Q: A glutamine sits in a loop beside an acidic helix end, at the site this nanobody faces. The target is an HxlR family transcriptional regulator from Methanococcus voltae.

Target: MILKSLSKSNMRKILEIIKEHEQIYFGELMDISEISKGALGRAIRELYELKIIGKKEVTGTYKFPRTYYYLTPIGKKAFEIFNLGDELDNEIMNFNVQVLENNGVIANKIENLEFSINNCEKKN

Starting nanobody: QVQLQESGGGLVQAGGSLRLSCAASGSTDDIFTMGWYRQAPGKEREFVAGIRRNGRTDYADSVKGRFTISRDNDTVYLQMNSLKPEDTAVYYCAAGPTGVFRDLEYYAYWGQGTQVTVSS

Structure prediction before any mutation:
């Protein structure tokens, strides 16, 4: 299930690093992310099996073949899920502000509390 | 099996300009990022500028606004304006298969270097 995988610890971070660098070796990704070799290896396998990332082996450039990773078209779409989540978090915050501003009785009680807080925590 | 050929170094007065070129030849299909590093006497080799095949660039803070990197297929150029004596160094062209700009470990190919000397 793609949503379950994308919500796991480190997955967004890993995909952001791959997107930023476009093509990246495992070692580079490990160094930048500071994720352990084992955890990164499991995450990369899961993302590859879901076709979120692709890989290409490079031979002849180094003593041993090396594999770099990149986002597939599916992987690029995965950022739409992250972006929508961020938008929803924003909408929840805006709704809370609007409720405070538009409720006359509750606004009076909140206004007294906010006045007290603002006088104590100026420019926080 | 990639060869990098640098050119354009030399002696120039402070405030002047130079244009470095680096041409890659051989099996260039794996080259994604090309860039420039420099090494002054007694110092470590440091990143100057890099450019990916798709045109995205990065610059060291010390050269931003003065240096411009550009790329035409497998040839990369470094236009160096408003040169200062502290820009004096051997400039090395570098190329590699990943998009990481700033870590010299990740560049697989290096040129032999071209001397840039900026007199005061």
């Amino acid at each position: 299930m793609i949503l379950k995988s994308l919500s796991k610890s480190n997955m967004r971070k890993i995909l952001e690093i791959i997107k930023e660098h476009e093509q990246i070796y495992f070692g580079e990704l490990m160094d930048i992310s500071e994720i352990s070799k084992g955890a990164l290896g499991r995450a990369i396998r899961e993302l590859y099996e879901l076709k979120i990332i692709g890989k290409k082996e490079v031979t002849g450039t180094y003593k041993f073949p090396r594999t770099y990773y990149y986002l597939t078209p599916i992987g690029k779409k995965a950022f739409e899920i992250f972006n929508l989540g961020d938008e929803l978090d924003n909408e929840i915050m805006n709704f809370n502000v609007q409720v405070l501003e538009n409720n006359g009785v509750i606004a009076n009680k909140i206004e007294n509390l906010e006045f007290s807080i603002n006088n104590c925590e100026k420019k926080n | 099996q990639v060869q990098l050929q640098e050119s354009g170094g030399g002696l120039v007065q402070a405030g002047g300009s130079l244009r470095l070129s680096c041409a890659a030849s051989g099996s260039t299909d794996d080259i994604f990022t090309m860039g420039w590093y420099r090494q002054a006497p007694g110092k470590e080799r440091e990143f100057v500028a890099g450019i990916r095949r798709n045109g995205r660039t990065d610059y060291a803070d010390s050269v931003k606004g003065r240096f411009t990197i550009s790329r035409d297929n497998d040839t990369v150029y470094l236009q160096m304006n408003s040169l200062k004596p502290e820009d004096t160094a051997v400039y090395y062209c570098a190329a590699g298969p990943t998009g990481v700009f700033r870590d010299l470990e990740y560049y697989a190919y290096w040129g032999q270097g071209t001397q840039v000397t900026v007199s005061s």

How do they meet?

A: All structures and binding effects here are computed, not measured. Numbering is sequential along each chain, not by an antibody scheme. The nanobody's CDR3 lies along that glutamine, Gln23, and reaches Glu28, Thr61 and Tyr62. CDR1 touches Glu22 and Gln23, while CDR2 meets Glu20 through Glu22.

Q: What does the nanobody mutant Asp30Glu/Gly99Asn do?

A: It is predicted to impair binding severely, and no reliable pose emerges. In the starting design, Asp30 in CDR1 only grazes the target, while Gly99 in CDR3 hydrogen-bonds to the target's Gln23, backbone to backbone. That close approach may leave little room for a side chain.

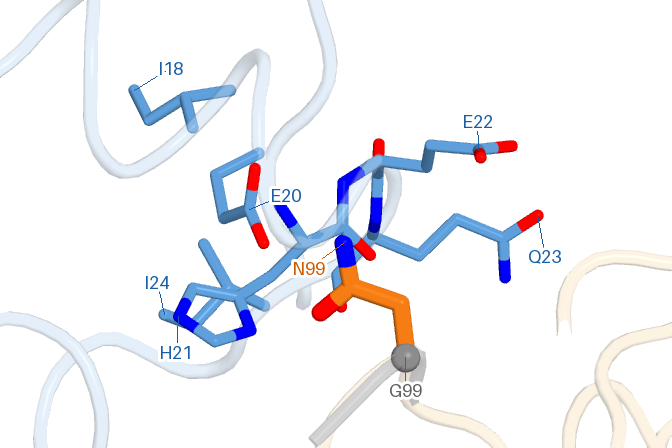
Gly99Asn overlaid on the earlier pose near His21 and Gln23, with the old residue gray, the new side chain orange and target residues blue. Throughout, dashed lines are the polar contacts of just the one model drawn; the text counts only contacts that most of the models share.

Q: And Gly99Asn/Tyr106Val?

A: Again a large predicted impairment, with placement uncertain. Besides changing the glycine, it shortens Tyr106, the CDR3 residue resting against the target's Glu28.

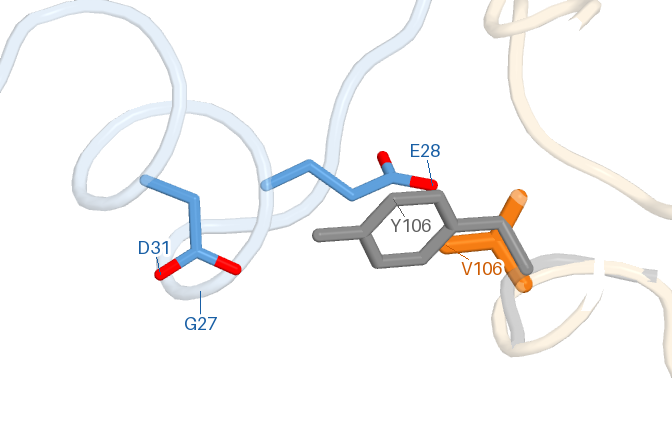
Tyr106Val overlaid on the earlier pose near Glu28 and Asp31.

Q: What about Glu105Lys/Tyr106Asn?

A: This is predicted to improve binding and becomes the current lead. Glu105 had no stable contact; Lys105 makes a backbone hydrogen bond with the target's Arg66. Asn106 trades packing on Glu28 for a backbone hydrogen bond with Tyr62, and the binder's Asp103 now touches Glu28. A positive charge plausibly suits this acidic neighborhood, though the edits' contributions cannot be separated.

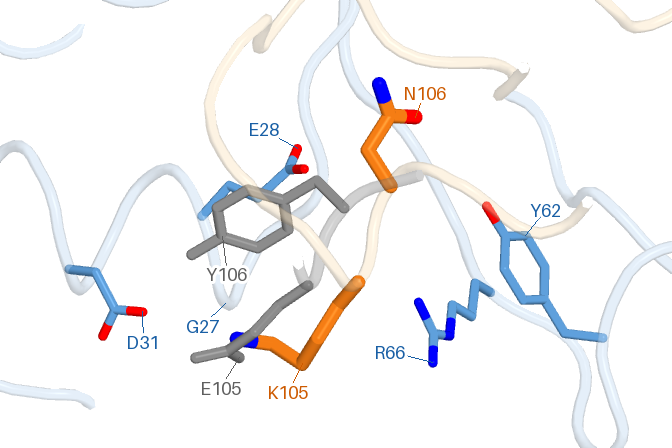
Glu105Lys/Tyr106Asn near Glu28, Asp31, Tyr62 and Arg66.

Q: From that lead, Gly99Glu/Asn106Thr?

A: Binding is predicted to be greatly impaired, without a trustworthy pose. Both positions made backbone hydrogen bonds, and glutamate would bring bulk and negative charge near the target's Glu28.

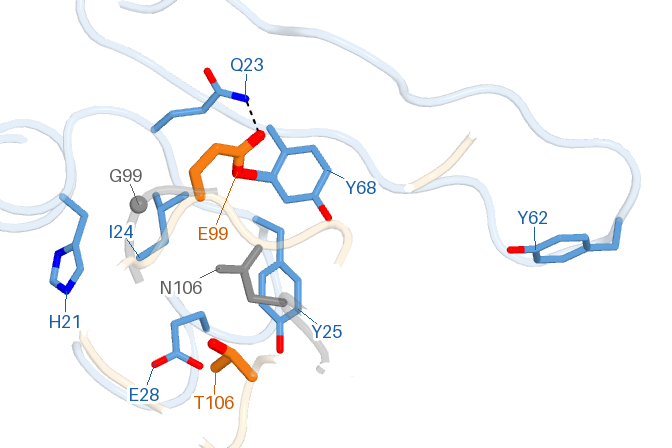
Gly99Glu/Asn106Thr near Gln23, Glu28 and Tyr62.

Q: How does Gly99Ser/Val100His fare?

A: It is predicted to impair binding sharply, leaving the arrangement unresolved. Val100 in CDR3 nestles against the target's His21, Ile24 and Glu28, where a larger, polar ring may fit poorly. Serine could also crowd the neighboring backbone pairing.

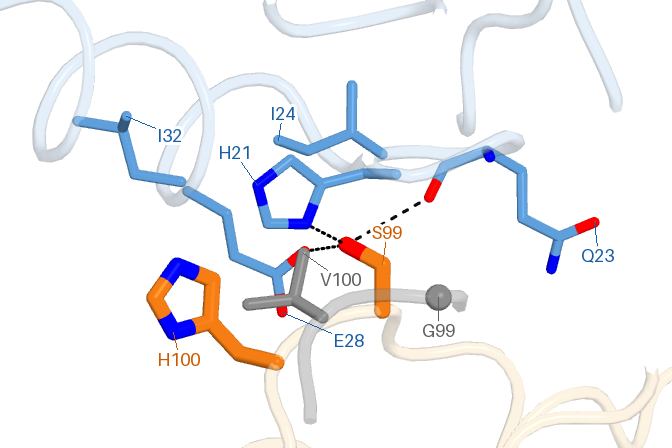
Gly99Ser/Val100His near His21, Gln23 and Ile24.

Q: Gly99Trp/Ala108Gly?

A: The prediction is strongly impaired binding, with no dependable geometry. It puts the largest side chain at the backbone pairing and removes the CDR3 methyl group that touches the target's Tyr62.

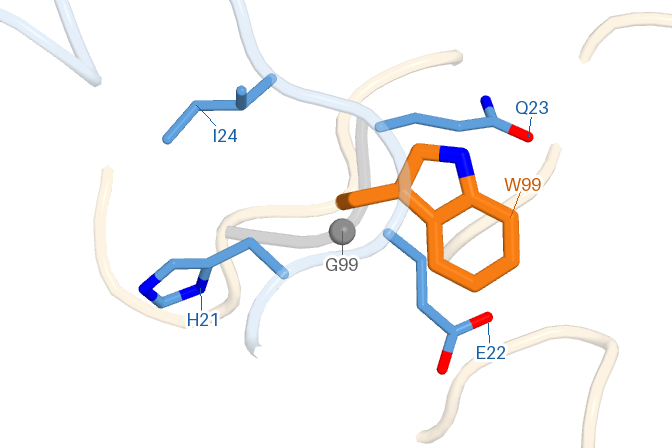
Gly99Trp overlaid on the earlier pose near His21 and Gln23.

Q: What happens with Gly99Val/Tyr109Leu?

A: This too is predicted to impair binding heavily, and the nanobody finds no convincing position. Tyr109, at the end of CDR3, leaned on the target's Thr61. Still, the recurring loss of Gly99 is the likelier cause, although it is never changed alone.

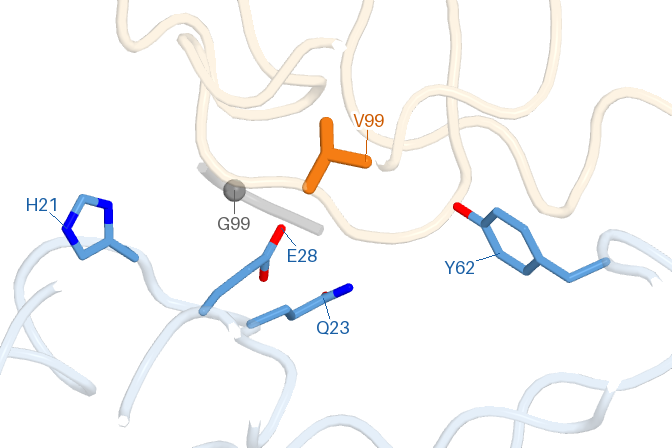
Gly99Val overlaid on the earlier pose near His21, Gln23 and Glu28.

Q: And Arg52Leu/Val100Ser?

A: A major impairment is predicted, with the pose in doubt. Arg52 in CDR2 forms a salt bridge with the target's Glu22, hydrogen-bonds to Glu20's backbone and rests on His21. Leucine cannot supply those polar bonds, and serine offers less nonpolar surface than valine.

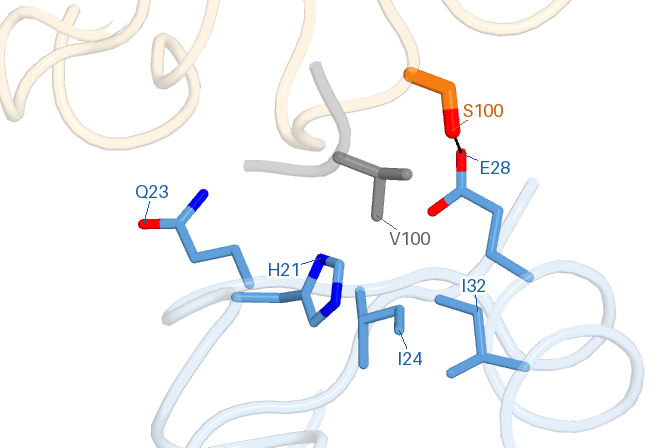
Val100Ser near His21, Ile24 and Ile32.

Q: What about Arg56Ser/Tyr109His?

A: It is predicted to impair binding. The binder's Arg56, in CDR2, only brushed Glu20; serine hydrogen-bonds to Glu22 instead, and His109 still touches Thr61. These contacts don't explain the decline, though losing positive charge near the target's glutamates might.

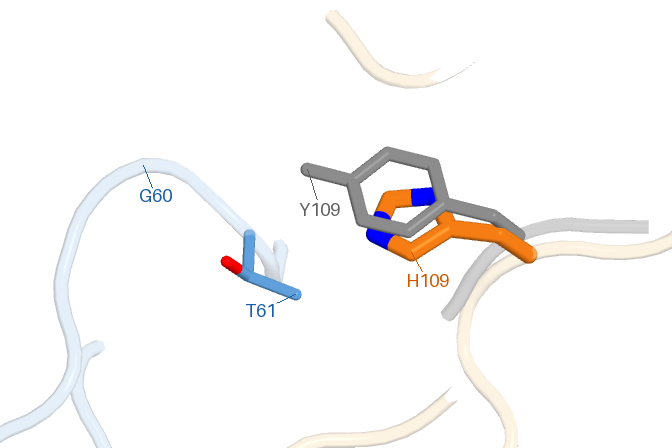
Tyr109His near Gly60 and Thr61.

Q: Arg52Phe/Val100Thr?

A: Predicted binding is badly impaired, and no credible complex forms. Phenylalanine cannot pair with the target's Glu22, while threonine keeps valine's shape but brings a hydroxyl toward nonpolar Ile24. Either could matter.

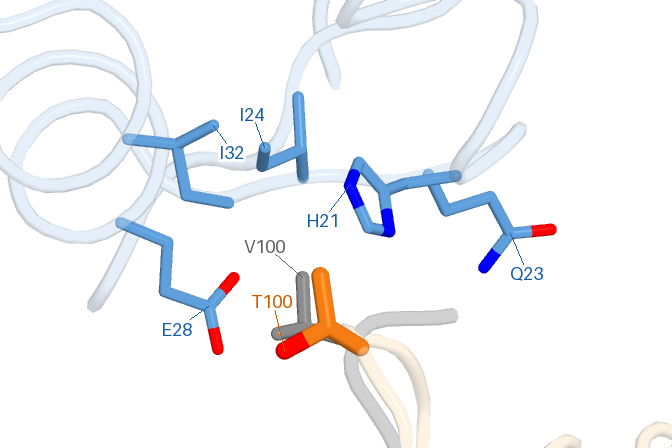
Val100Thr overlaid on the earlier pose near His21 and Ile24.

Q: How about Phe32Ala/Asp103Tyr?

A: It is predicted to impair binding greatly, with no clear placement. Phe32 in CDR1 covered the target's Glu22 and Gln23. Replacing Asp103 in CDR3 removes a like charge beside Glu28, but the added bulk or the lost Phe32 ring may outweigh that relief.

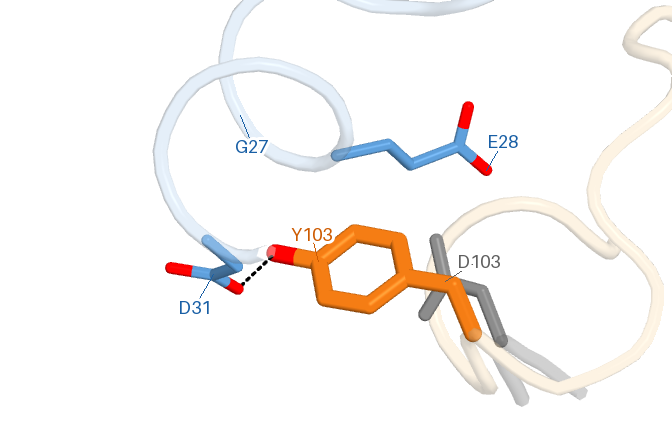
Asp103Tyr near Glu28 and Asp31.

Q: And Arg52Asn/Gly99Ser?

A: Binding is predicted to be severely impaired, and the pose is unreliable. The mutant gives up the charge that pairs with the target's Glu22 and again adds a side chain at the Gln23 backbone pairing.

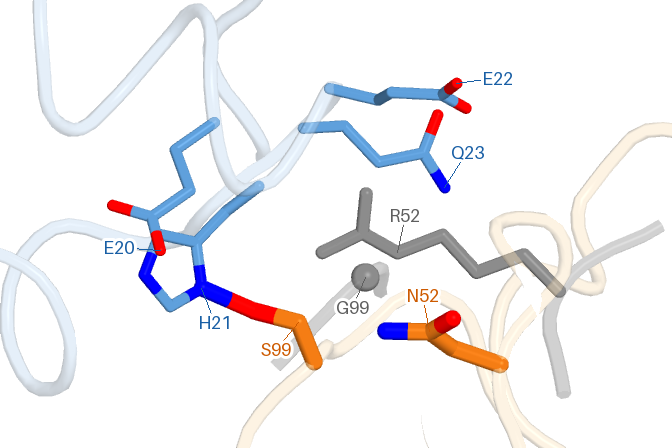
Arg52Asn/Gly99Ser beside Glu20 through Gln23.

Q: What does Phe32Ala/Arg52Leu do?

A: It is predicted to impair binding, though a pose survives. Ala32 keeps only Gln23 and Leu52 only His21. The binder's Asp30 gains contacts with Gln23, Lys56 and Tyr68, but Val100 leaves His21 and Asp103 leaves Glu28. Both edits also appear in mutants that fare much worse, suggesting that Val100Ser and Asp103Tyr add damage there.

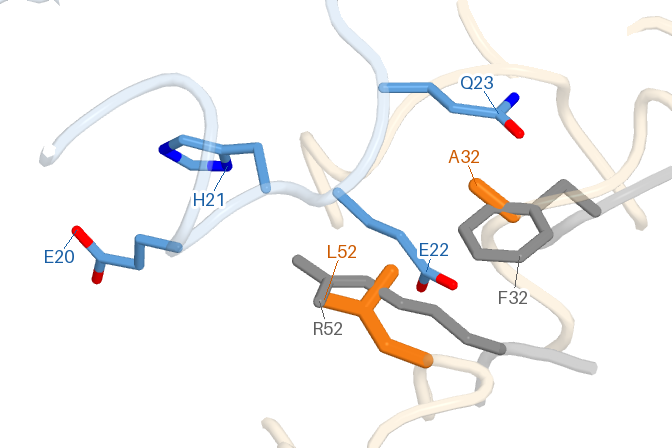
Phe32Ala/Arg52Leu beside Glu20 through Gln23.

Q: Phe32Ile/Asn106Gln?

A: Impaired binding is the prediction. Ile32 retains phenylalanine's partners, and Gln106 keeps the Tyr62 bond while reaching Tyr25. Despite gains elsewhere, including backbone bonds from Gly99 to His21 and Lys105 to Tyr62, the binder's Arg52 and Asn54 both release Glu22, which may be the cost.

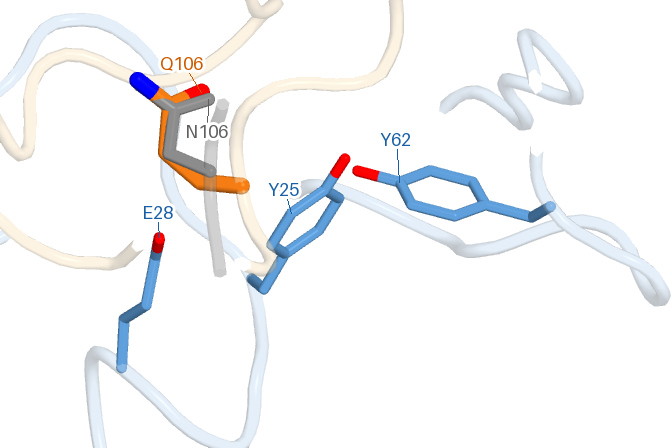
Asn106Gln near Tyr25, Glu28 and Tyr62.

Q: What about Arg52Asn/Tyr109Ser?

A: Binding is predicted to be essentially unchanged, so the current lead stays. Asn52 hydrogen-bonds to the target's Glu22, and the binder's Arg56 takes over the bond to Glu20's backbone, apparently compensating. Ser109 hardly reaches Thr61, so that packing seems dispensable. This also points to Gly99Ser as the main trouble in Arg52Asn/Gly99Ser.

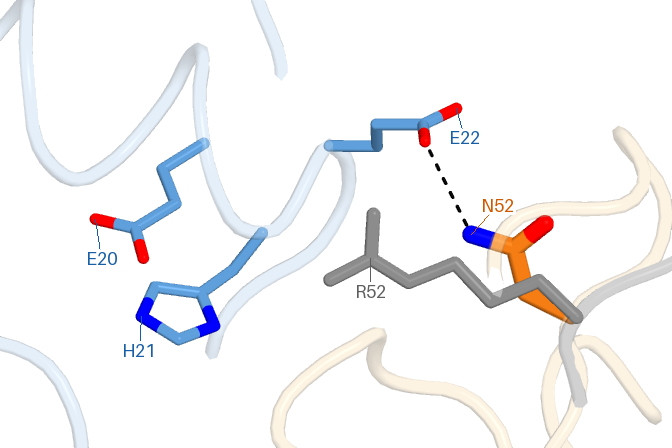
Arg52Asn near Glu20, His21 and Glu22.

Q: And Arg52Trp/Ala108Ile?

A: It is predicted to impair binding drastically, with no settled pose. A rigid, uncharged ring may suit the target's glutamates poorly, and isoleucine enlarges the residue against Tyr62; the effects are not separated.

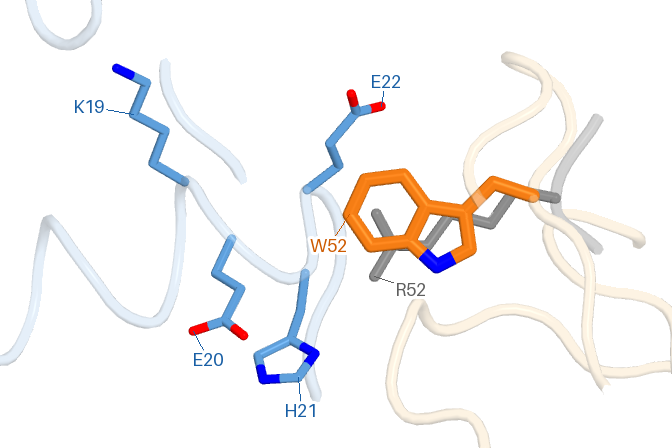
Arg52Trp near Glu20, His21 and Glu22.

Q: How does Arg52Tyr/Lys105Asn fare?

A: The predicted impairment is large and the orientation uncertain. Arg52 bridged to Glu22, and Lys105 bonded to Arg66 through backbone. Both edits remove positive charge from a binder facing an acidic surface, a plausible cause.

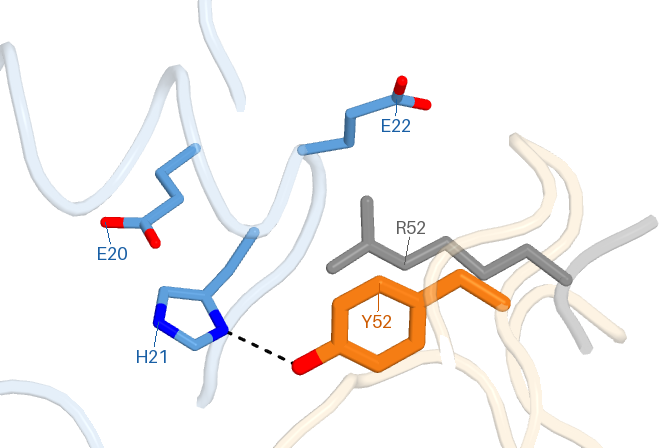
Arg52Tyr near Glu20, His21 and Glu22.

Q: What about Pro97Leu/Ala108Leu?

A: This mutant is predicted to improve binding and becomes the current lead. In CDR3, Leu97 keeps proline's backbone bond to Gln23 but shifts its packing from Tyr25 and Tyr62 to Val58 and Arg66. Leu108 moves from Tyr62 to Thr61 and Arg66. The binder's Gly99 adds a backbone bond to His21, and Tyr109 takes up Tyr62. Asn106 loses its Tyr62 bond and Asp103 nears the like-charged Asp31, but together the leucines probably cover the target's strands well enough to outweigh that.

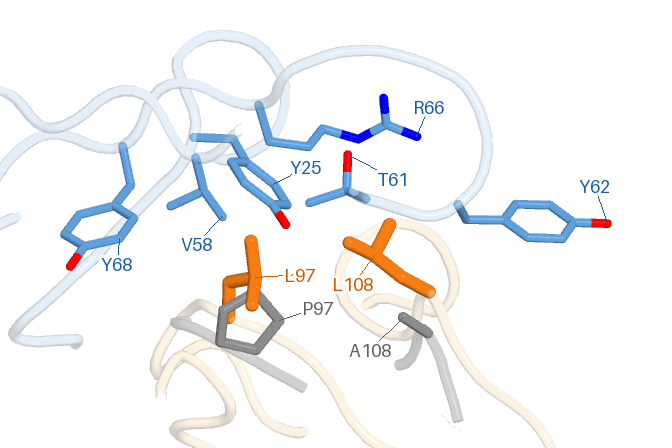
Pro97Leu/Ala108Leu near Val58, Thr61, Tyr62 and Arg66.

Q: Which design is best overall?

A: The one carrying Pro97Leu/Glu105Lys/Tyr106Asn/Ala108Leu. It is predicted to improve binding greatly over the start, with moderate confidence in the interface.

Final nanobody: QVQLQESGGGLVQAGGSLRLSCAASGSTDDIFTMGWYRQAPGKEREFVAGIRRNGRTDYADSVKGRFTISRDNDTVYLQMNSLKPEDTAVYYCAAGLTGVFRDLKNYLYWGQGTQVTVSS

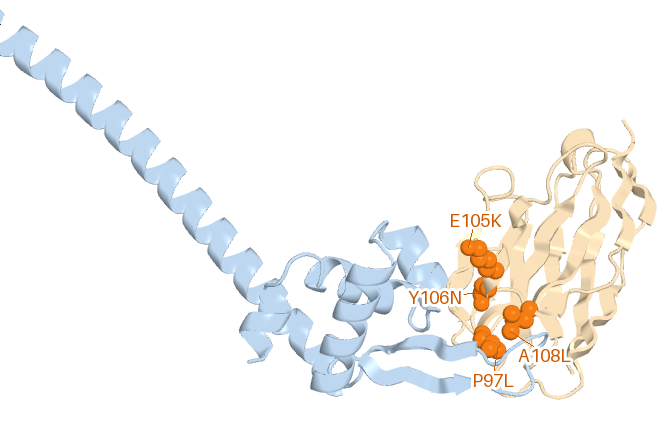
The final complex, target pale blue and binder pale orange, with side chains that differ from the start as orange spheres.

Q: What does this target want from a binder?

A: The predictions favor a CDR3 backbone paired with the target's His21 and Gln23. That means glycine at binder position 99, flanked by Thr98, which hydrogen-bonds to Glu28, and compact, nonpolar Val100 against Ile24 and Ile32. Leucines at 97 and 108 suit the surface around Val58, Thr61 and Arg66, and Phe32 covers Glu22 and Gln23.

They also favor complementary charges. In the final model, the binder's Arg52 pairs with the target's Glu22, Arg56 with Glu20, Lys105 with Asp31, and Asp30 with Lys56. Asn54 also bonds to Glu22, and Asn106 to Glu28 through backbone. Position 52 can apparently accept asparagine with Arg56 nearby, and 109 tolerates serine in that same mutant.

Since every edit comes paired, the warnings are inferences: avoid any side chain at 99, polar replacements at 100, aromatic rings at 52, and changes that leave the target's Glu22 without a polar partner.